User: The target is a tetratricopeptide repeat-containing protein from Nocardioides.

Target sequence: MALDRARAASSPVALDWDASLLHNIGMVHADAGDHEAALVAFEEALEARMRIGDPARTRVARWMVGWTLRLLGETERARDIQRALKDELDAIGEVDPYVDEELALLGG

Starting minibinder: MEERIKELKEEIVETLRKMVKAAHPRFREKGEKRVKELAEADLDPEEWADLAHDVFLDIPGVKDLELNEKAIELLEKYEELAEELEEANS

A model of the two together, with the target as the first chain:
């Protein structure tokens, strides 16, 4: 991964494909009920999105991590993530109803 | 050839539509809008490829790995064809 990270500016498409694949792998695990494996894949996808630097898609990756943490019963960690997302969205004048939905499920 | 480009574009759009249906519900409304935008776009091949890549990235969390891999393969084939056309026309 170090070479890929050093070459990200020269090959950003490959990093986009890797992040997309990791999200899909995470969903396969989540669909099978293996939320711990899903979390690992979603966290790897988040790291890739942060390296790419696309704020909107990075927020989606953070949402997936928070969503999975809630399913694992890690309520405080999930809430912290969804609240951080809500604050960020408010600051740019945007609304994500799925963040709002997760916060409702998490008790705010 | 124009026919090959048209056929590949149609296959990409159809594959992306299937991805939207297989994605987490949170991505479906935006994905449907983005795929429609792509299907209706009148762009030169390289610009269409860039839009298609961007639309693909808006449909994450698809639990059908074969479908995701097919989309990437088609997009890479199209990007190669678009680049070849630009070189031939330069």
């Amino acid at each position: 991964m170090a070479l890929d990270r050093a070459r990200a500016a020269s090959s950003p498409v490959a990093l986009d494909w890797d992040a997309s694949l990791l999200h899909n792998i995470g969903m396969v695990h989540a669909d099978a009920g293996d939320h711990e494996a899903a979390l690992v894949a979603f966290e790897e996808a988040l790291e890739a999105r942060m390296r790419i630097g696309d704020p909107a898609r990075t927020r989606v990756a953070r949402w997936m991590v928070g969503w999975t943490l809630r399913l694992l019963g890690e309520t405080e960690r999930a809430r912290d993530i969804q609240r951080a997302l809500k604050d960020e969205l408010d600051a740019i004048g945007e609304v994500d109803p799925y963040v709002d939905e997760e916060l409702a499920l998490l008790g705010g | 050839m124009e026919e090959r480009i048209k056929e590949l574009k149609e296959e990409i759009v159809e594959t992306l539509r299937k991805m939207v249906k297989a994605a987490h519900p949170r991505f479906r409304e935006k994905g449907e809008k983005r795929v429609k935008e792509l299907a209706e776009a009148d762009l030169d091949p390289e610009e269409w490829a860039d839009l298609a890549h961007d639309v693909f990235l808006d449909i994450p969390g698809v639990k059908d790995l074969e479908l995701n891999e097919k989309a990437i393969e088609l997009l890479e084939k199209y990007e190669e064809l678009a680049e070849e056309l630009e070189e031939a026309n330069s």

Expert: All structures and binding outcomes here are computed predictions, with no affinity measurements behind them.

User: What is the expected outcome of changing the binder's phenylalanine 56 to tyrosine and proline 60 to valine?

Expert: Likely comparable binding, so the parent sequence stays. In helix 3, Tyr56 meets the target's Trp17 and Ser20 as phenylalanine does, and loop residue Val60 inherits proline's contact with target His23. Elsewhere, the binder gains a little packing but loses some too, along with hydrogen bonds from Asn68 and Glu76.

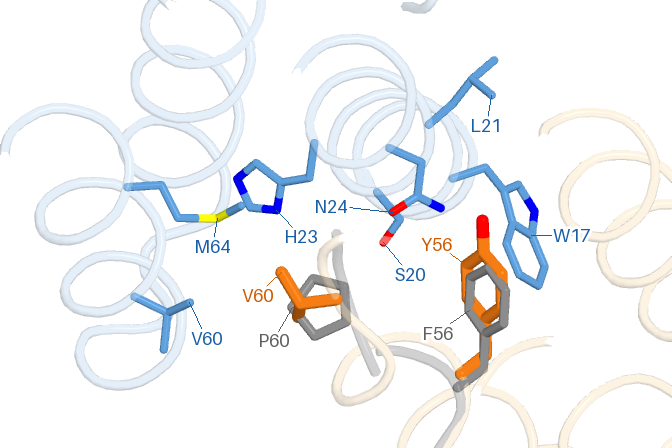
Phenylalanine 56 to tyrosine and proline 60 to valine near target Trp17, Ser20 and His23, with old side chains gray, new ones orange and target residues blue. The close-ups each come from a single predicted structure, whose polar contacts are dashed; the discussion ignores those that don't recur across predictions.

User: Would the binder hold the target more tightly or less with phenylalanine 27 to tyrosine, proline 60 to glutamate, leucine 65 to arginine and glutamate 76 to alanine?

Expert: Less tightly, by prediction, with no reliable placement of the binder. In the parent sequence, Phe27 in helix 2 touches the target's Val60 and Met64, and Leu65 in helix 4 its Asn24, Ile25 and Val28. Polar groups may suit these largely greasy patches poorly.

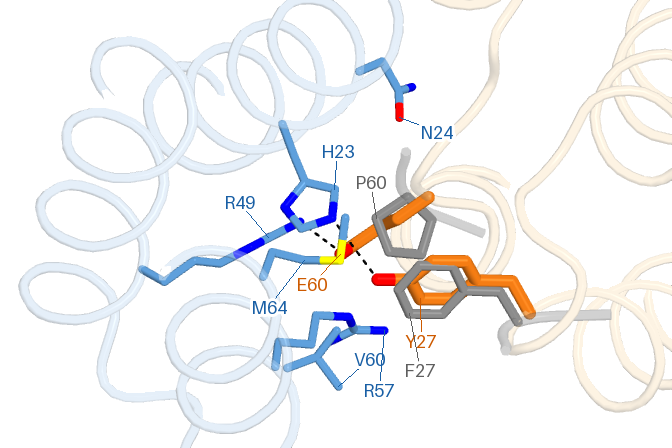
Proline 60 to glutamate and phenylalanine 27 to tyrosine, with target His23, Val60 and Met64.

User: How does a design with proline 60 to valine, glutamate 76 to isoleucine and leucine 81 to alanine stack up?

Expert: It is predicted to be ahead, and becomes the parent sequence. Val60 keeps the contact with target His23. In helix 4, Ile76 trades a hydrogen bond to target Trp17 for nonpolar packing, which plausibly suits that broad ring. Position 81 has no lasting target contact either way.

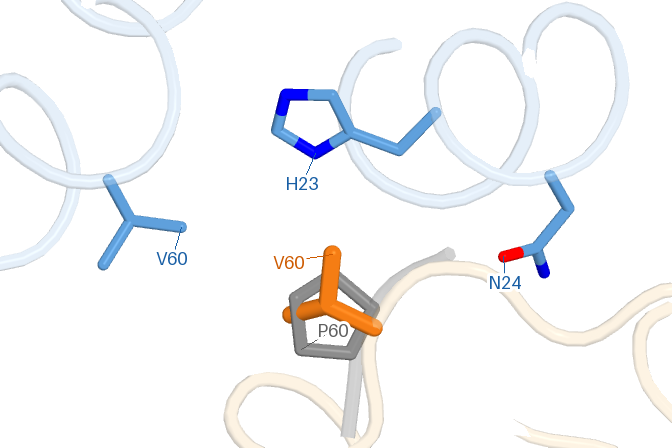
Proline 60 to valine, with target His23, Asn24 and Val60.

User: Which way does binding move with phenylalanine 56 to tyrosine and leucine 75 to phenylalanine?

Expert: Sharply upward in the prediction, and both replacements carry forward. Leu75 in helix 4 only grazes target Trp17, whereas the larger Phe75 rests against it. Tyr56 retains the target's Trp17 and Ser20, and the binder's loop residue His24 gains contacts with target Trp63 and Met64. Tyr56 brings no benefit in the first design, which suggests Phe75 matters, though it is not tested alone.

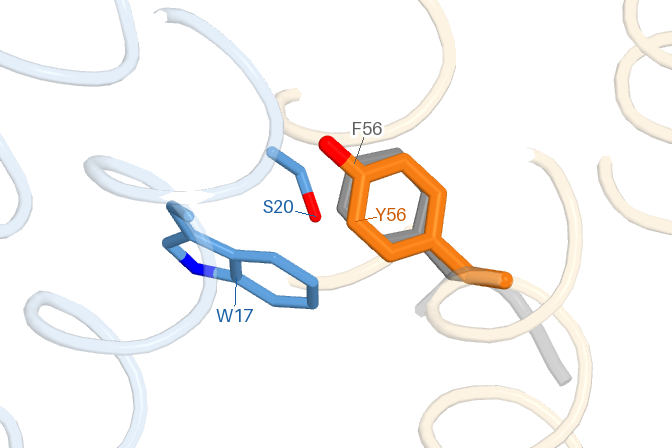
Phenylalanine 56 to tyrosine, with target Trp17 and Ser20.

User: What is expected from asparagine 68 to tyrosine with phenylalanine 75 to leucine?

Expert: Binding is likely much impaired. In helix 4, Tyr68 gives up a hydrogen bond to target Asn24 for one to Ser20, and touches the target's Leu3 and Leu21. Leu75 still reaches target Trp17, but binder His24 and Tyr56 each lose a contact. The bulk at 68 may unsettle the fit, or the ring at 75 may be missed.

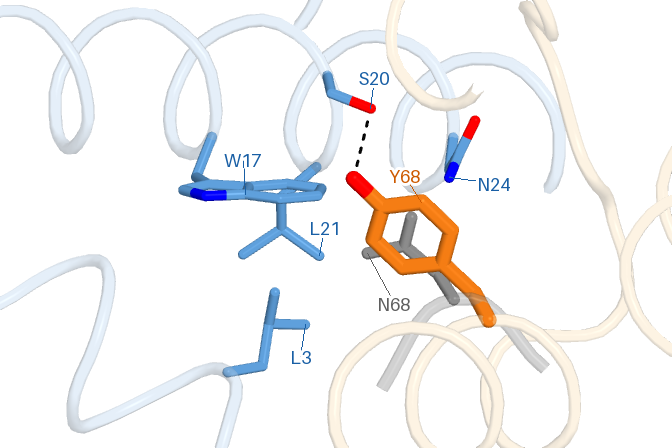
Asparagine 68 to tyrosine, with target Leu3, Ser20, Leu21 and Asn24.

User: Would leucine 57 to glutamine, valine 62 to arginine, lysine 63 to alanine and glutamate 69 to isoleucine help or hurt?

Expert: They are predicted to hurt greatly. Gln57 in helix 3 adds hydrogen bonds to the target's Asp16 and Arg49. In the loop, however, Arg62 loses valine's backbone hydrogen bond to target Asn24, and Ala63 loses lysine's salt bridge to target Asp31. Ile69 in helix 4 hardly reaches the target. The loosened loop probably outweighs the new bonds.

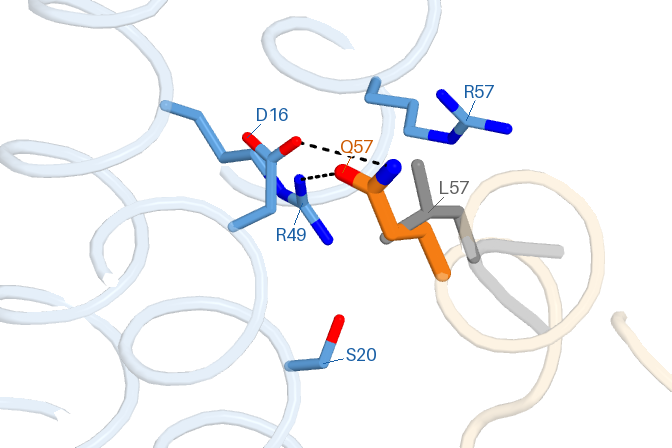
Leucine 57 to glutamine, with target Asp16, Arg49 and Arg57.

User: How do arginine 26 to phenylalanine, phenylalanine 27 to asparagine, aspartate 54 to leucine and tyrosine 56 to phenylalanine compare with the parent sequence?

Expert: Far behind, by prediction, and no dependable bound arrangement emerges. In the parent sequence, Arg26 in helix 2 lies against the target's Trp63 and Tyr98 and pairs with its Asp96, while Asp54 in helix 3 pairs with its Arg57. Removing both charges and the Phe27 ring plausibly costs too many anchors.

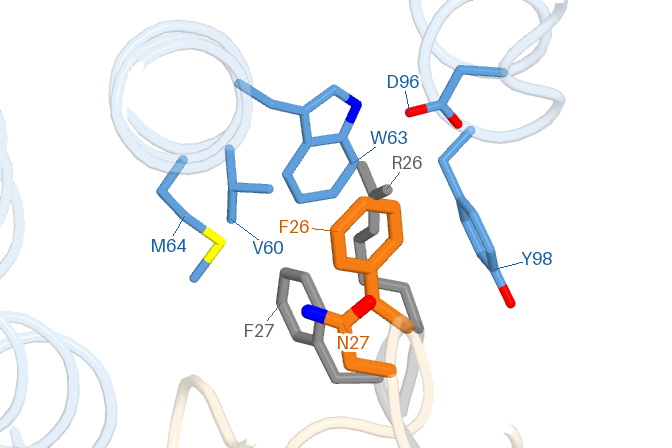
Arginine 26 to phenylalanine and phenylalanine 27 to asparagine, with target Val60, Trp63, Met64, Asp96 and Tyr98.

User: In which direction do arginine 34 to aspartate, glutamate 37 to lysine, asparagine 68 to alanine and lysine 77 to glutamate shift binding?

Expert: Upward, as modelled, making this the parent sequence. Arg34 in helix 2 sits near the target's Arg57, so aspartate may relieve repulsion, though it forms no stable contact. Ala68 only brushes the target's Leu21 and Asn24, suggesting that asparagine's hydrogen bond is dispensable. Positions 37 and 77 stay off the target, and no replacement can be credited individually.

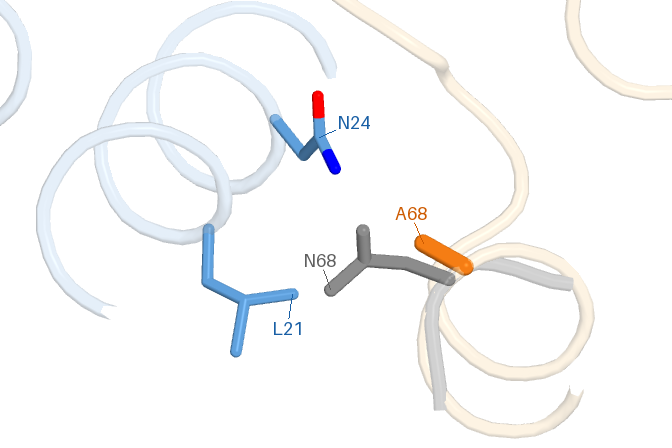
Asparagine 68 to alanine, with target Leu21 and Asn24.

User: What is the outlook for aspartate 54 to glycine, valine 62 to threonine and isoleucine 76 to proline?

Expert: Likely impaired binding. Gly54 loses the salt bridge to target Arg57, Thr62 keeps the backbone bond to target Asn24 but not the packing, and Pro76 scarcely meets target Trp17. Glycine and proline also tend to destabilize helices, which may add to the cost.

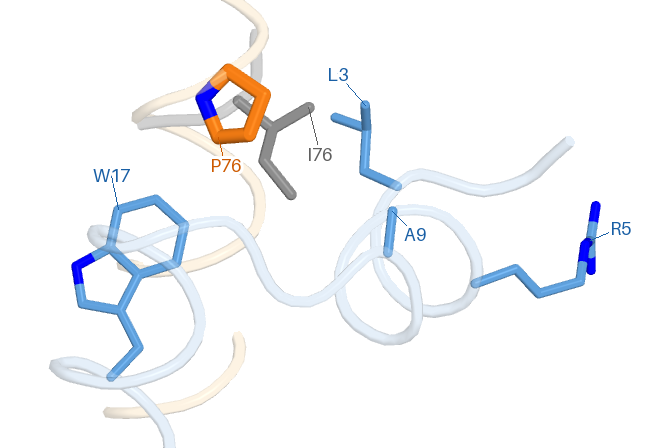
Isoleucine 76 to proline, with target Leu3, Arg5, Ala9 and Trp17.

User: Would valine 60 to leucine, glycine 61 to aspartate and isoleucine 72 to threonine strengthen or weaken binding?

Expert: They are expected to weaken it greatly, and the binder's position becomes uncertain. In the parent sequence, the backbone of loop residue Gly61 bonds to target Asn24, and Ile72 in helix 4 touches the target's Trp17 and Leu21. A side chain at 61 may distort the loop, while threonine offers less nonpolar surface.

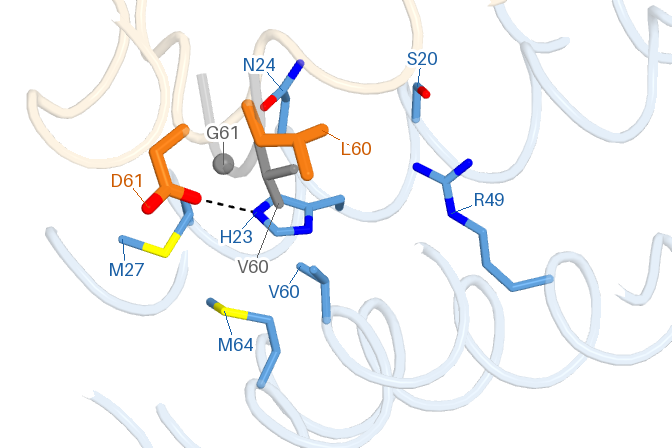
Valine 60 to leucine and glycine 61 to aspartate, with target His23, Asn24 and Val60.

User: Where does a design with leucine 57 to phenylalanine, leucine 65 to alanine, phenylalanine 75 to aspartate and isoleucine 76 to arginine stand?

Expert: Far behind in predicted binding. Phe57 adds contacts with the target's Trp17 and Arg49, but Ala65 abandons its Asn24, Ile25 and Val28. Arg76 leaves target Trp17, and Asp75 sets a charge against that ring. Stripping helix 4 of so much hydrophobic surface probably dominates.

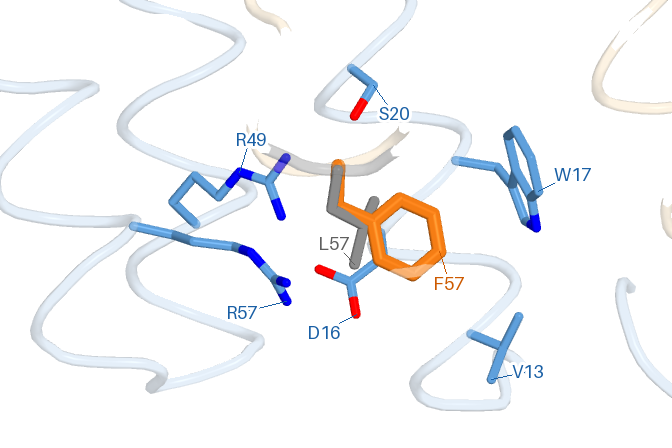
Leucine 57 to phenylalanine, with target Asp16, Trp17, Arg49 and Arg57.

User: Does binding shift with phenylalanine 27 to isoleucine and aspartate 54 to threonine?

Expert: No clear shift is predicted, so the parent sequence stays. Ile27 loses the target's Val60 and Met64, Thr54 loses the salt bridge to target Arg57, and Phe75 slips off target Trp17. Binder Val60 and Lys63 pick up target Met64 and Val28, respectively. That may compensate, but the contacts do not fully explain the tolerance.

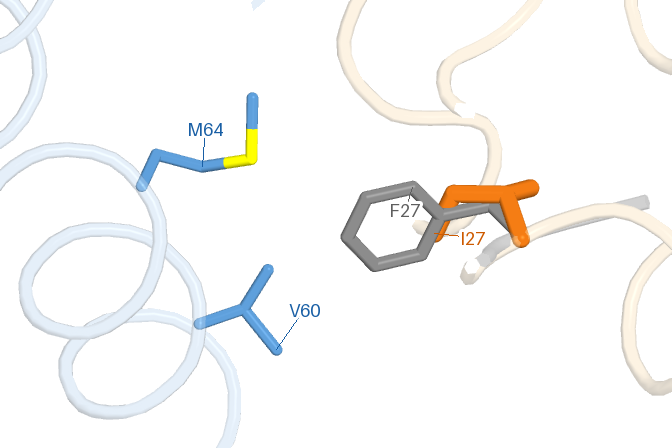
Phenylalanine 27 to isoleucine, with target Val60 and Met64.

User: What should be expected from phenylalanine 27 to leucine, leucine 65 to phenylalanine and phenylalanine 75 to tyrosine?

Expert: Binding is likely much impaired. Leu27 loses its target contacts, but so does isoleucine in a design that holds level. Phe65 keeps leucine's partners, and Tyr75 touches the target's Val13 as well as Trp17. The larger side chains may fit less comfortably, though the contacts leave the drop unexplained.

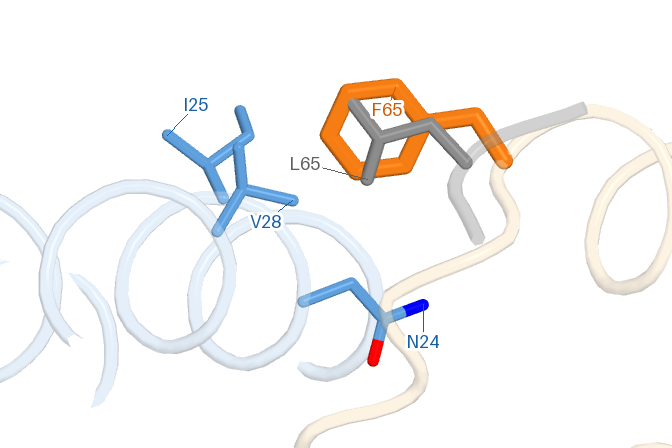
Leucine 65 to phenylalanine, with target Asn24, Ile25 and Val28.

User: Would lysine 63 to phenylalanine and glutamate 69 to arginine give a stronger binder or a weaker one?

Expert: A much weaker one, by prediction. Phe63 touches the target's Met27 and Val28 but cannot pair with its Asp31, and Arg69 loses a faint contact with target Ala2. Both designs lacking Lys63 fall steeply, pointing to its salt bridge, although both also replace Glu69.

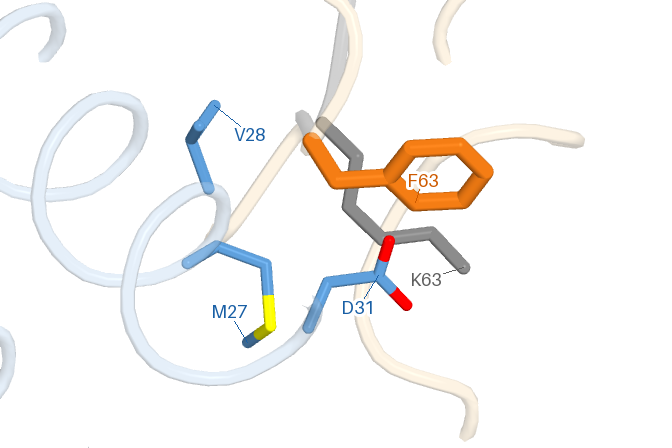
Lysine 63 to phenylalanine, with target Met27, Val28 and Asp31.

User: How do histidine 53 to tyrosine and aspartate 58 to glutamate, both in helix 3, measure up?

Expert: They are predicted to fall behind. Glu58 preserves the salt bridge to target Arg57. Where histidine simply touches target Trp17, Tyr53 adds hydrogen bonds to it and to the target's Val13 backbone. Yet binder Tyr56 and Phe75 both lose that tryptophan, so the larger ring may displace its neighbours.

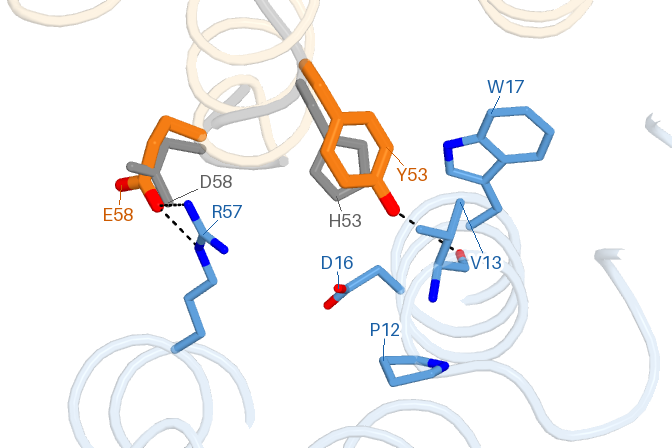
Histidine 53 to tyrosine and aspartate 58 to glutamate, with target Val13, Trp17 and Arg57.

User: Which way does binding go with phenylalanine 27 to tyrosine, glutamate 69 to asparagine, glutamate 73 to aspartate and phenylalanine 75 to leucine?

Expert: Downward, in the prediction. Tyr27 keeps target Val60 but loses Met64, and Asn69 only skims the target. Asp73 in helix 4 gains a salt bridge to target Arg5, while Leu75 no longer holds target Trp17. The lost packing may outweigh the new charge pair.

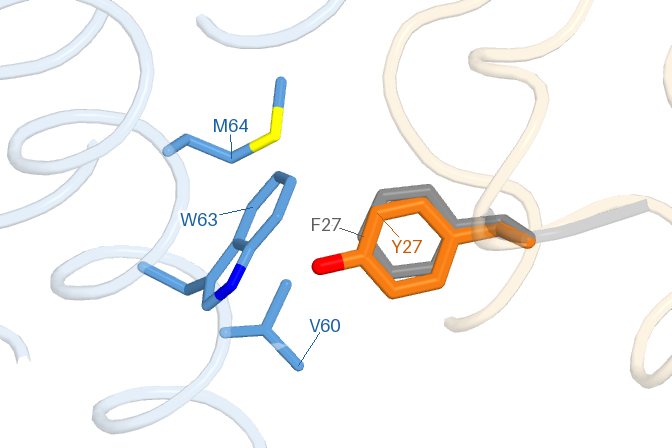
Phenylalanine 27 to tyrosine, with target Val60, Trp63 and Met64.

User: Which design is best overall?

Expert: The one that introduces Asp34, Lys37, Ala68 and Glu77 while retaining Tyr56, Val60, Phe75, Ile76 and Ala81. Its modelled interface is confident, and it is predicted to bind far better than the starting design.

Its sequence is: MEERIKELKEEIVETLRKMVKAAHPRFREKGEKDVKKLAEADLDPEEWADLAHDVYLDIVGVKDLELAEKAIELFIEYEEAAEELEEANS

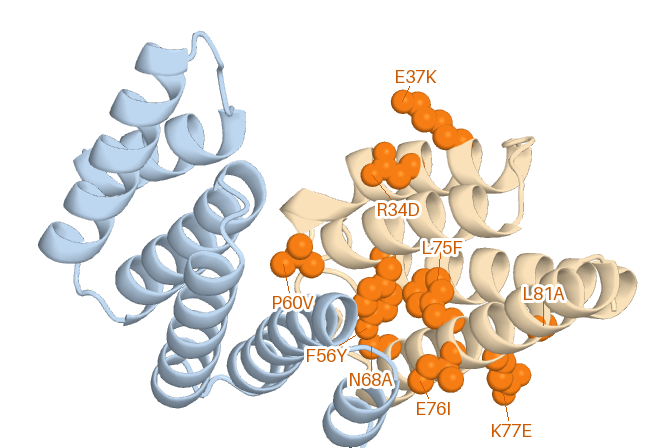
The final complex, with the target pale blue, the binder pale orange and side chains that differ from the start as orange spheres.

User: What does this target want from a binder?

Expert: The predictions favor surrounding target Trp17 with the binder's His53, Tyr56, Ile72, Phe75 and Ile76, with Leu65 against target Ile25 and Val28 and a small residue at 68. They favor a loop whose Gly61 and Val62 backbone bonds to target Asn24, followed by Lys63 pairing with target Asp31.

Binder His24 and Arg26 cover the region around target Trp63, with Arg26 pairing with target Asp96. Near target Arg57, the favored design has Leu57, Asp54 and Asp58, and no positive charge at 34. Binder Phe27 and Asp54 appear more negotiable, since isoleucine and threonine are tolerated together.

Although these inferences rest on combined replacements, the predictions discourage larger rings at 53, 65 and 68, removing Lys63, putting glycine or proline in the contacting helices, and trading hydrophobic packing around target Trp17 for polar or charged groups.